Engineer: How does a small helical binder grip a site where greasy side chains lie among charged groups and loop backbone? The target is a STAS/SEC14 domain-containing protein from Erythrobacter.

Target sequence: MIVIAPSHSVVLYEELAEVHFSISGFWDLEGMTAFLGKLDATSLPLVKARRPIVVFGDFTDFVPQDRATGDAIRAQLLNAQKFGLRRVSIIGASALVKMQYRRLSDGIEVQFFDDKITALSWLREVRL

Starting binder: QNESSVRRLFERLFRLFKDYLKDPEGFNDEEVDEMFELYFQLIRMVMSSGNPEQQELFERLMERMREFEEELERSRQ

A model of the two together, with the target as the first chain:
Amino acid sequence: MIVIAPSHSVVLYEELAEVHFSISGFWDLEGMTAFLGKLDATSLPLVKARRPIVVFGDFTDFVPQDRATGDAIRAQLLNAQKFGLRRVSIIGASALVKMQYRRLSDGIEVQFFDDKITALSWLREVRL
Amino acid sequence: QNESSVRRLFERLFRLFKDYLKDPEGFNDEEVDEMFELYFQLIRMVMSSGNPEQQELFERLMERMREFEEELERSRQ
């Protein structure tokens, strides 16, 4: 029997000052902390270059996380905002995930989209 | 029975979820917290059982929620 296994990817597009990630499944705190650390490490060249950072997330098969894991996500978002995060665009989120993530990301500019092209277009408006 | 408990929790969750989708502005933080408490009770019950039949049931019930969300969205467009 398999509960949706946690999985992820993180990619830096340095020329665009964009970080793209995907995340799925249900996570324990240790696993989520490691993933969030990977996001921070991946973003570091942009932080050092003092560039505004935008992030694209693919939440396909992501599910609501428990309170401790959610608190870790919010802490990471607030810290990222301090270091140049401007916008997060998200595709693939279910209604329950949208409800949770909106609360976790309060005070940060986040939007949900039906498709990646529109999500990336919105992210890139920050350069105008 | 454990399956009966899973279905009962789901029906409570699904009722709140449907009410939320129909009138999101009518939900306060306490009601949203109640929805997540029900969700986490449900997922803990399914995960603690180790029973693949309960996992499959949970997945079907979550699919019912997604189907409702999609149908409601289409009816408003």

Analyst: It has to cover the nonpolar surface without stranding polar groups away from water. All structures and outcomes here are computed, not measured.

Engineer: Binder Phe36 rests on target Pro64, Met99 and Gln100. Is the Phe36Tyr design predicted to bind worse than the start?

Analyst: Yes, worse. Of those contacts, tyrosine keeps only Met99. Its hydroxyl probably fits poorly here.

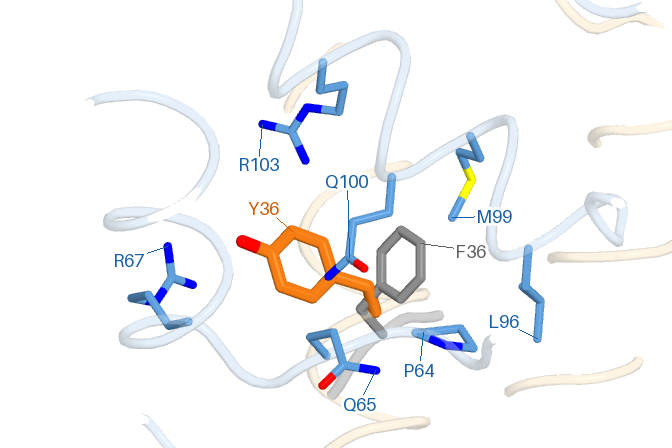
Phe36Tyr near target Pro64, Met99 and Gln100, with the old side chain gray, the new one orange and target residues blue. Here and below, any dashes link polar atoms that lie close in one sampled model; the discussion ignores those that don't recur across predictions.

Engineer: Binder Tyr20 and Met35 touch target Met99, while Tyr39 meets target Pro64 and Leu96. True or false: Tyr20Ile/Met35Trp/Tyr39Trp changes predicted binding very little.

Analyst: False; it deteriorates. Ile20 and Trp39 keep the same partners, and Trp35 switches to Leu96. Two tryptophans may crowd the patch, but no substitution is isolated.

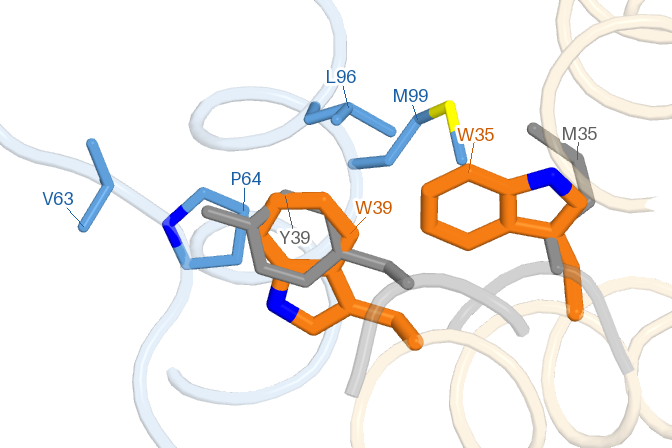
Met35Trp and Tyr39Trp beside target Pro64, Leu96 and Met99.

Engineer: Would Tyr39Leu alone, at that contact with target Pro64 and Leu96, boost predicted affinity?

Analyst: No, it goes down. Leucine holds Pro64 but loses Leu96, probably lacking the ring's reach.

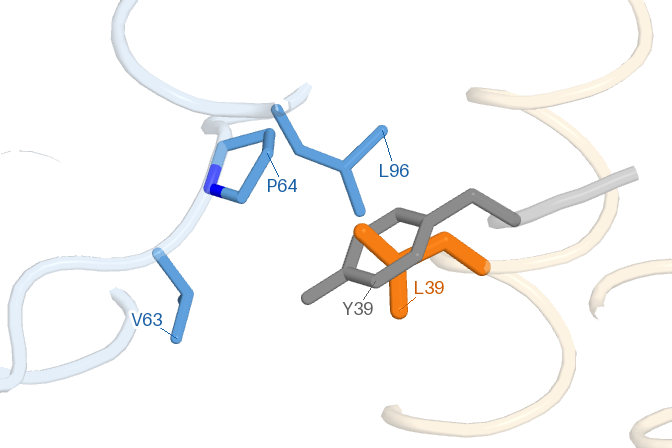
Tyr39Leu with target Val63, Pro64 and Leu96.

Engineer: Binder Phe17 covers target Ala95 and Leu96, Phe40 lies along target Pro64 to Asp66, and Glu69 hydrogen-bonds to Ala95's backbone. Is Phe17Val/Phe40Tyr/Glu69Val predicted to bind worse?

Analyst: Yes, far worse. Val17 only grazes the target, and Val69 cannot make the hydrogen bond. Together those losses plausibly outweigh Tyr40's new bond to the backbone of target Gln65.

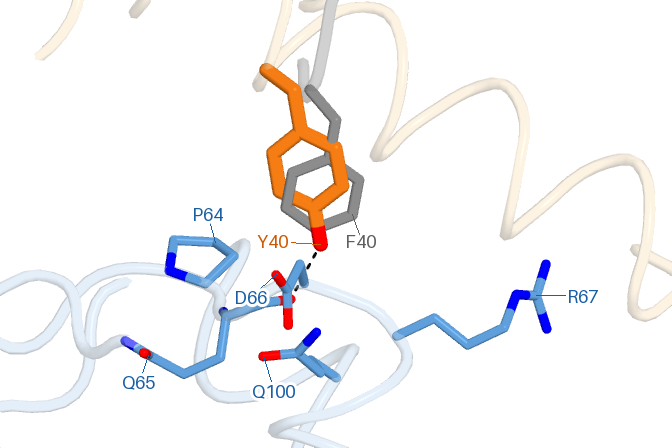
Phe40Tyr beside target Pro64, Gln65 and Asp66.

Engineer: Binder Leu21 just brushes target Ala95. True or false: Leu21Asn leaves predicted binding much the same.

Analyst: False; it weakens. Asn21 makes no lasting contact, although binder Glu69 gains a salt bridge to target Lys98. The contacts explain little; leucine may support the binder's own fold.

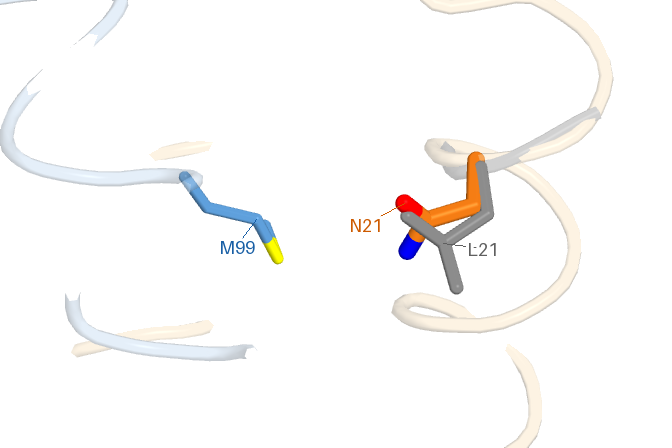
Leu21Asn near target Met99, with the old binder overlaid on the new pose.

Engineer: Binder Asp29 skims target Arg103, Phe36 sits on target Pro64, Met99 and Gln100, and Gln55 touches target Met1. True or false: Asp29Gln/Phe36Met/Gln55Asp would raise predicted affinity.

Analyst: False; it falls. Gln29 and Asp55 keep their partners, but Met36 loses Pro64, as tyrosine did. That suggests phenylalanine fits best, though the other substitutions may contribute.

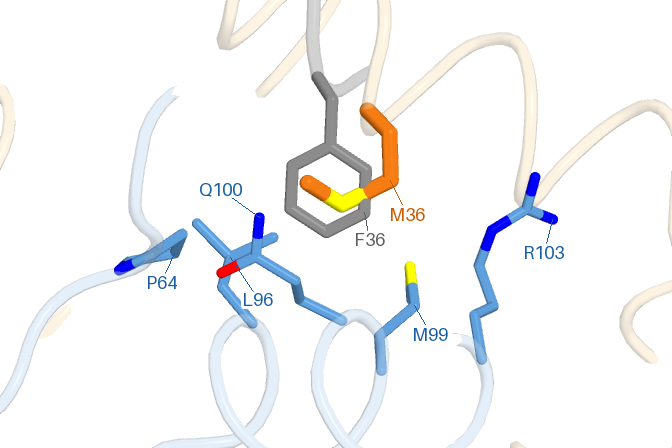
Phe36Met among target Pro64, Met99 and Gln100.

Engineer: Is Gln55Trp, at the contact with target Met1, expected to bind worse?

Analyst: No, it is equivalent. Tryptophan moves onto target Ile2, apparently trading one contact for another. The starting binder remains the current lead.

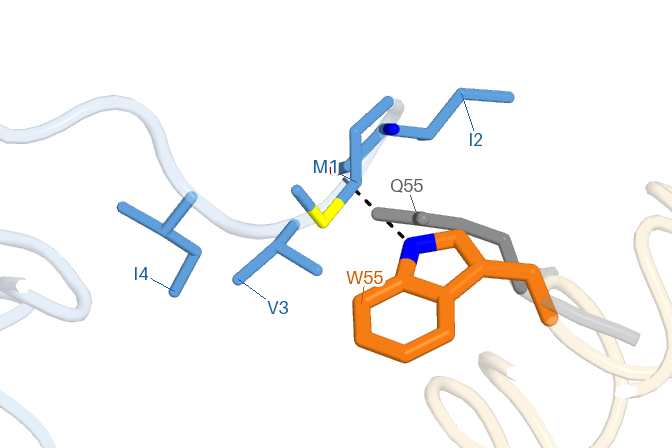
Gln55Trp beside target Met1 and Ile2.

Engineer: Binder Val32 leans on target Met99 and Arg103. True or false: Val32Ile hardly changes predicted binding.

Analyst: False; it improves, making this the current lead. Isoleucine has the same partners, and its extra carbon probably fills more space between the methionine and the arginine's nonpolar stem.

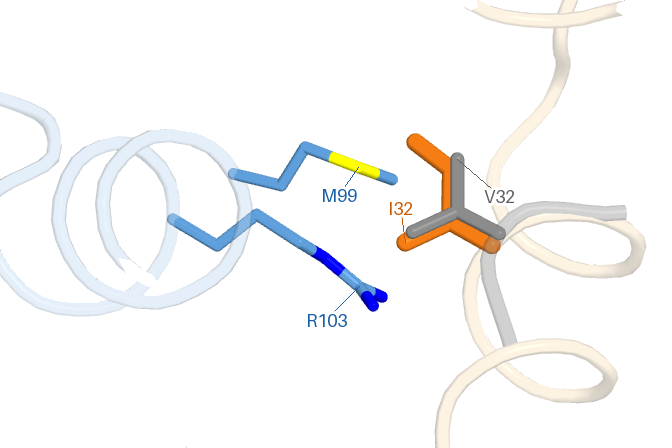
Val32Ile against target Met99 and Arg103.

Engineer: In that lead, Tyr20 touches target Met99, Met47 touches target Phe26, and Met65 touches target Leu96. Would Tyr20Met/Met47Gln/Met65Phe boost predicted affinity?

Analyst: No, it drops sharply. Met20 and Phe65 keep their partners, while Gln47 leaves Phe26 for target Val3. An amide in that greasy patch is one suspect among the three.

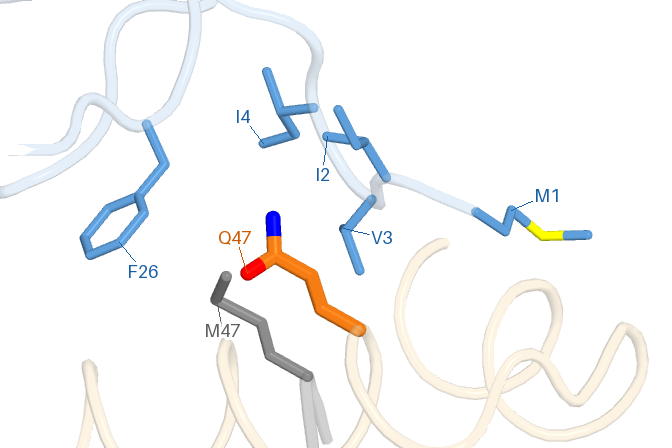
Met47Gln near target Val3, Ile4 and Phe26.

Engineer: Gly26, in a binder loop, has no steady contact with the target. Is Gly26Thr predicted to bind worse than the current lead?

Analyst: No, better, and it carries forward alongside Ile32. Threonine makes no steady contact either, so the interface offers no explanation. It might restrict the loop's motion.

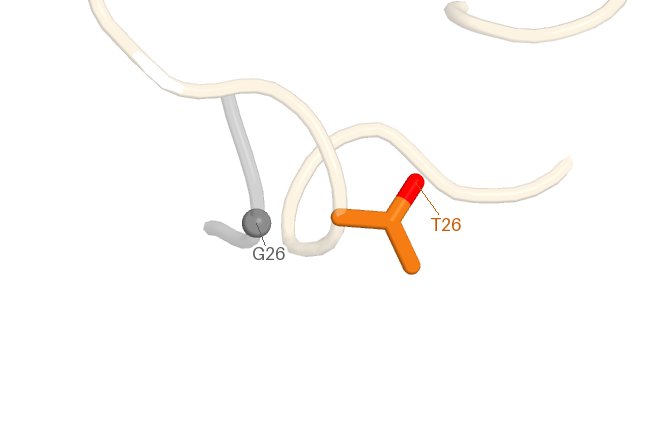
Gly26Thr, with no target residue close enough to draw.

Engineer: Binder Phe40 now lies against target Gln65 and Asp66. True or false: Phe40Val changes predicted binding very little.

Analyst: True, so the current lead stands. The pose shifts: Val40 meets target Phe26 and Asp66, and binder Arg44 forms a salt bridge with Asp66. Binder Tyr39 loses a hydrogen bond to the backbone of target Pro64, and Phe58 and Glu59 lose some packing. Gains and losses seem to cancel.

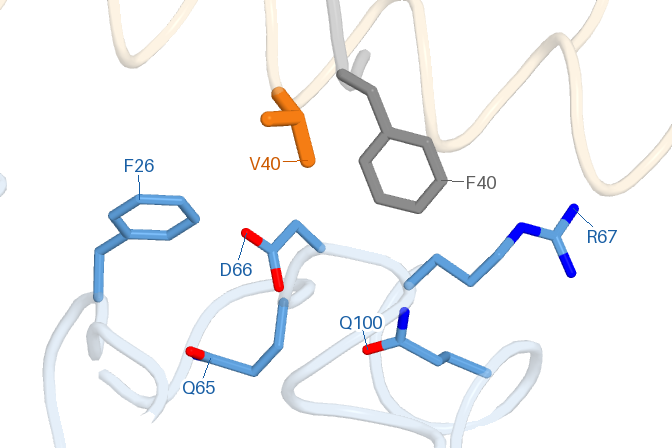
Phe40Val with target Phe26, Gln65 and Asp66.

Engineer: Binder Asn2, Glu71 and Glu73 all lack steady target contacts. True or false: Asn2Pro/Glu71Lys/Glu73Lys would boost predicted affinity.

Analyst: True, it goes up, and all three join the current lead. Only Lys73 reaches the target, grazing Asp114. Elsewhere, binder Asp29 gains a salt bridge and a backbone hydrogen bond with target Arg103, and Glu59 gains packing on target Ile4. Less negative charge may help, but no single substitution can take the credit.

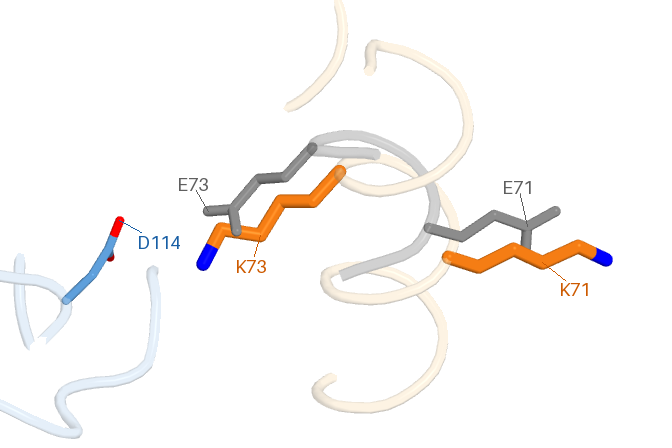
Glu71Lys and Glu73Lys, with target Asp114.

Engineer: Binder Met47 now nestles against target Ile4 and Phe26. Is Met47Ile predicted to bind worse?

Analyst: Yes, far worse. Isoleucine keeps Phe26 but trades Ile4 for target Val3. Distant links to target Pro64, Arg67 and Arg103 also break, so the branched side chain probably seats the binder differently.

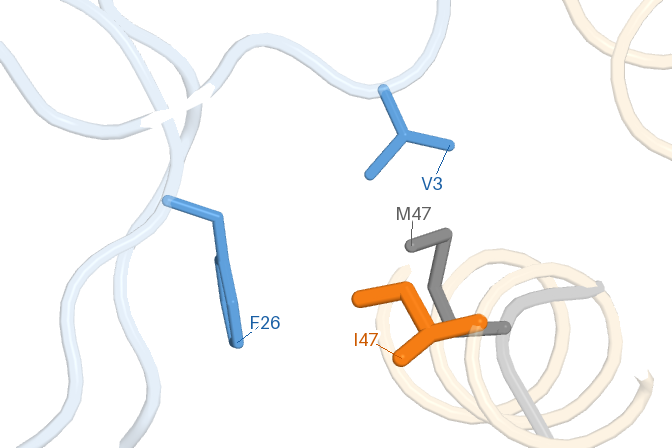
Met47Ile near target Val3 and Phe26, with the old binder overlaid on the new pose.

Engineer: Binder Tyr39 hydrogen-bonds to target Pro64's backbone, and Asn51 has no steady partner. Glu59 lies along target Ile2 to Ile4 and bonds to Ile4's backbone. True or false: Tyr39Phe/Asn51Thr/Glu59Gln barely alters predicted binding.

Analyst: False; it deteriorates. Phe39 touches target Val63 and Pro64 but has no hydroxyl to donate, Gln59 keeps only Ile2, and Thr51 stays clear. Salt bridges to target Arg67 and Arg103 also vanish. Either lost backbone bond could matter.

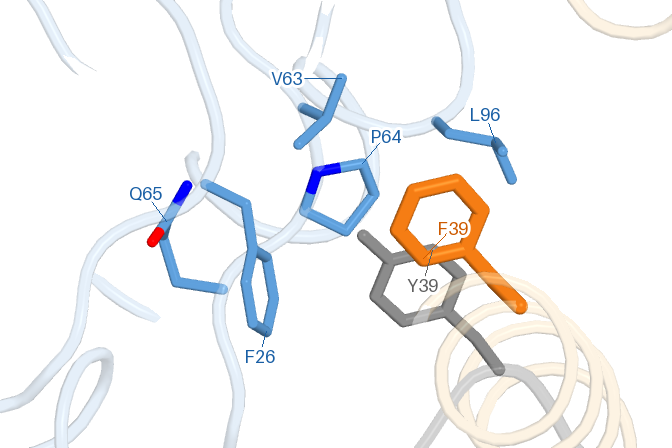
Tyr39Phe beside target Val63, Pro64 and Leu96.

Engineer: Tyr39Phe/Pro52Glu/Glu67Gln changes that same Pro64 partner and two binder residues without steady contacts. Would it raise predicted affinity?

Analyst: No, it declines. Phe39 packs against target Val63, Pro64 and Leu96, and the other two stay clear. The Pro64 hydrogen bond and the same salt bridges disappear again, which implicates the hydroxyl without isolating it.

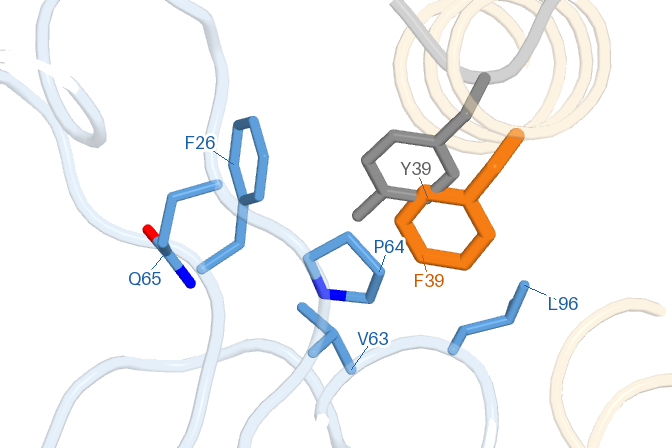
Tyr39Phe in this design, with target Val63, Pro64 and Leu96.

Engineer: Is Glu59Gln alone, at the contact with target Ile2 to Ile4, predicted to bind worse?

Analyst: Yes, far worse. Gln59 makes no steady contact, and binder Glu63 loses its hydrogen bond to the backbone of target Ile2. A carboxylate probably accepts a backbone hydrogen bond better than the neutral amide does. It is unclear why the earlier triple containing this substitution suffers less.

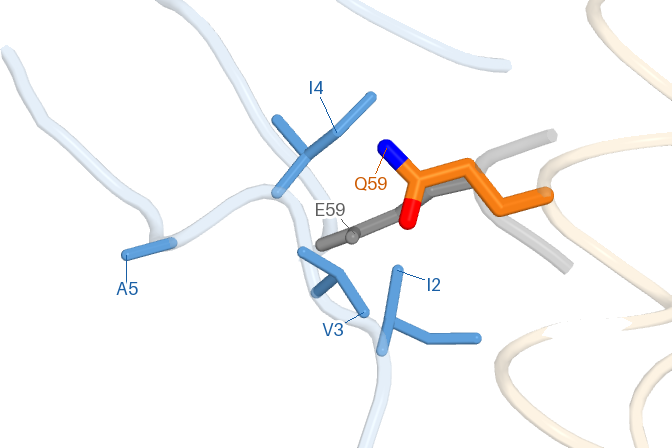
Glu59Gln beside target Ile2, Val3 and Ile4.

Engineer: True or false: Met47Leu, at the contact with target Ile4 and Phe26, changes predicted binding very little.

Analyst: False; it deteriorates greatly. Leucine keeps Phe26 but loses Ile4, and binder Glu59 loses its bond to Ile4's backbone. As with isoleucine, being hydrophobic seems insufficient without methionine's long, flexible reach.

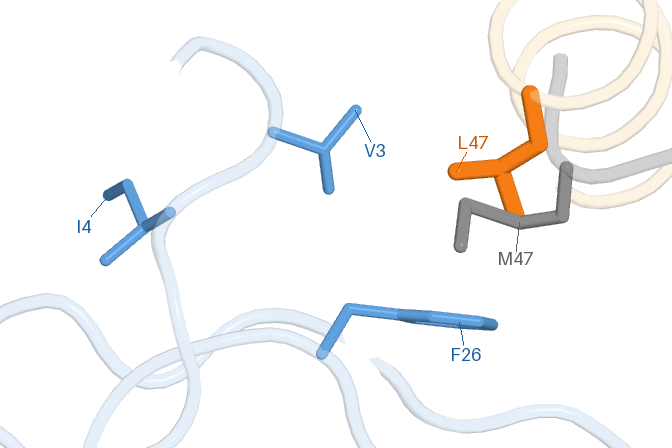
Met47Leu near target Val3, Ile4 and Phe26.

Engineer: Which design is best overall?

Analyst: The one carrying Asn2Pro/Gly26Thr/Val32Ile/Glu71Lys/Glu73Lys. It is predicted to bind far better than the start, with a confidently modelled interface.

Final binder: QPESSVRRLFERLFRLFKDYLKDPETFNDEEIDEMFELYFQLIRMVMSSGNPEQQELFERLMERMREFEEKLKRSRQ

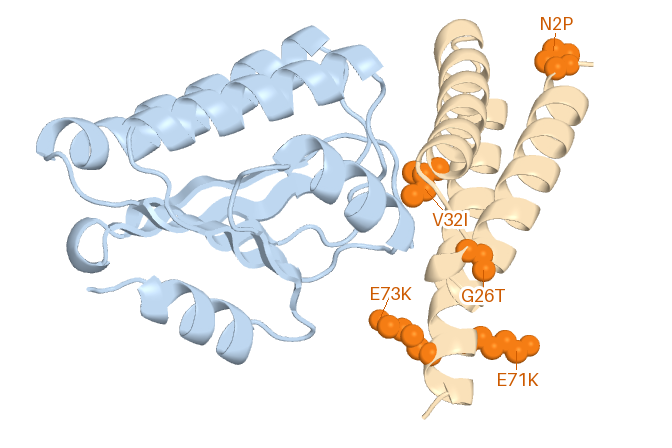
The final complex, with the target pale blue, the binder pale orange and side chains that differ from the start as orange spheres.

Engineer: What does this target want from a binder?

Analyst: The predictions favor close nonpolar cover over target Pro64, Ala95, Leu96 and Met99, supplied by binder Phe17, Tyr20, Ile32, Met35, Phe36, Tyr39 and Met65. The clearest preferences are isoleucine over valine at 32, phenylalanine at 36, tyrosine at 39, and unbranched methionine at 47 to span target Ile4 and Phe26.

Around that core, the models favor hydrogen bonds to the target's backbone: binder Glu59 to Ile4, Glu63 to Ile2, Tyr39 to Pro64 and Glu69 to Ala95. Binder Asp29 and Asp33 pair with target Arg103, and Glu37 with target Arg67. Away from the interface, the predictions favor binder Thr26 and, as a group, Pro2, Lys71 and Lys73. Binder positions 40 and 55 tolerate some change. The predictions argue against branching at 47, neutralizing Glu59, adding a hydroxyl at 36, shrinking Tyr39 or putting asparagine at 21.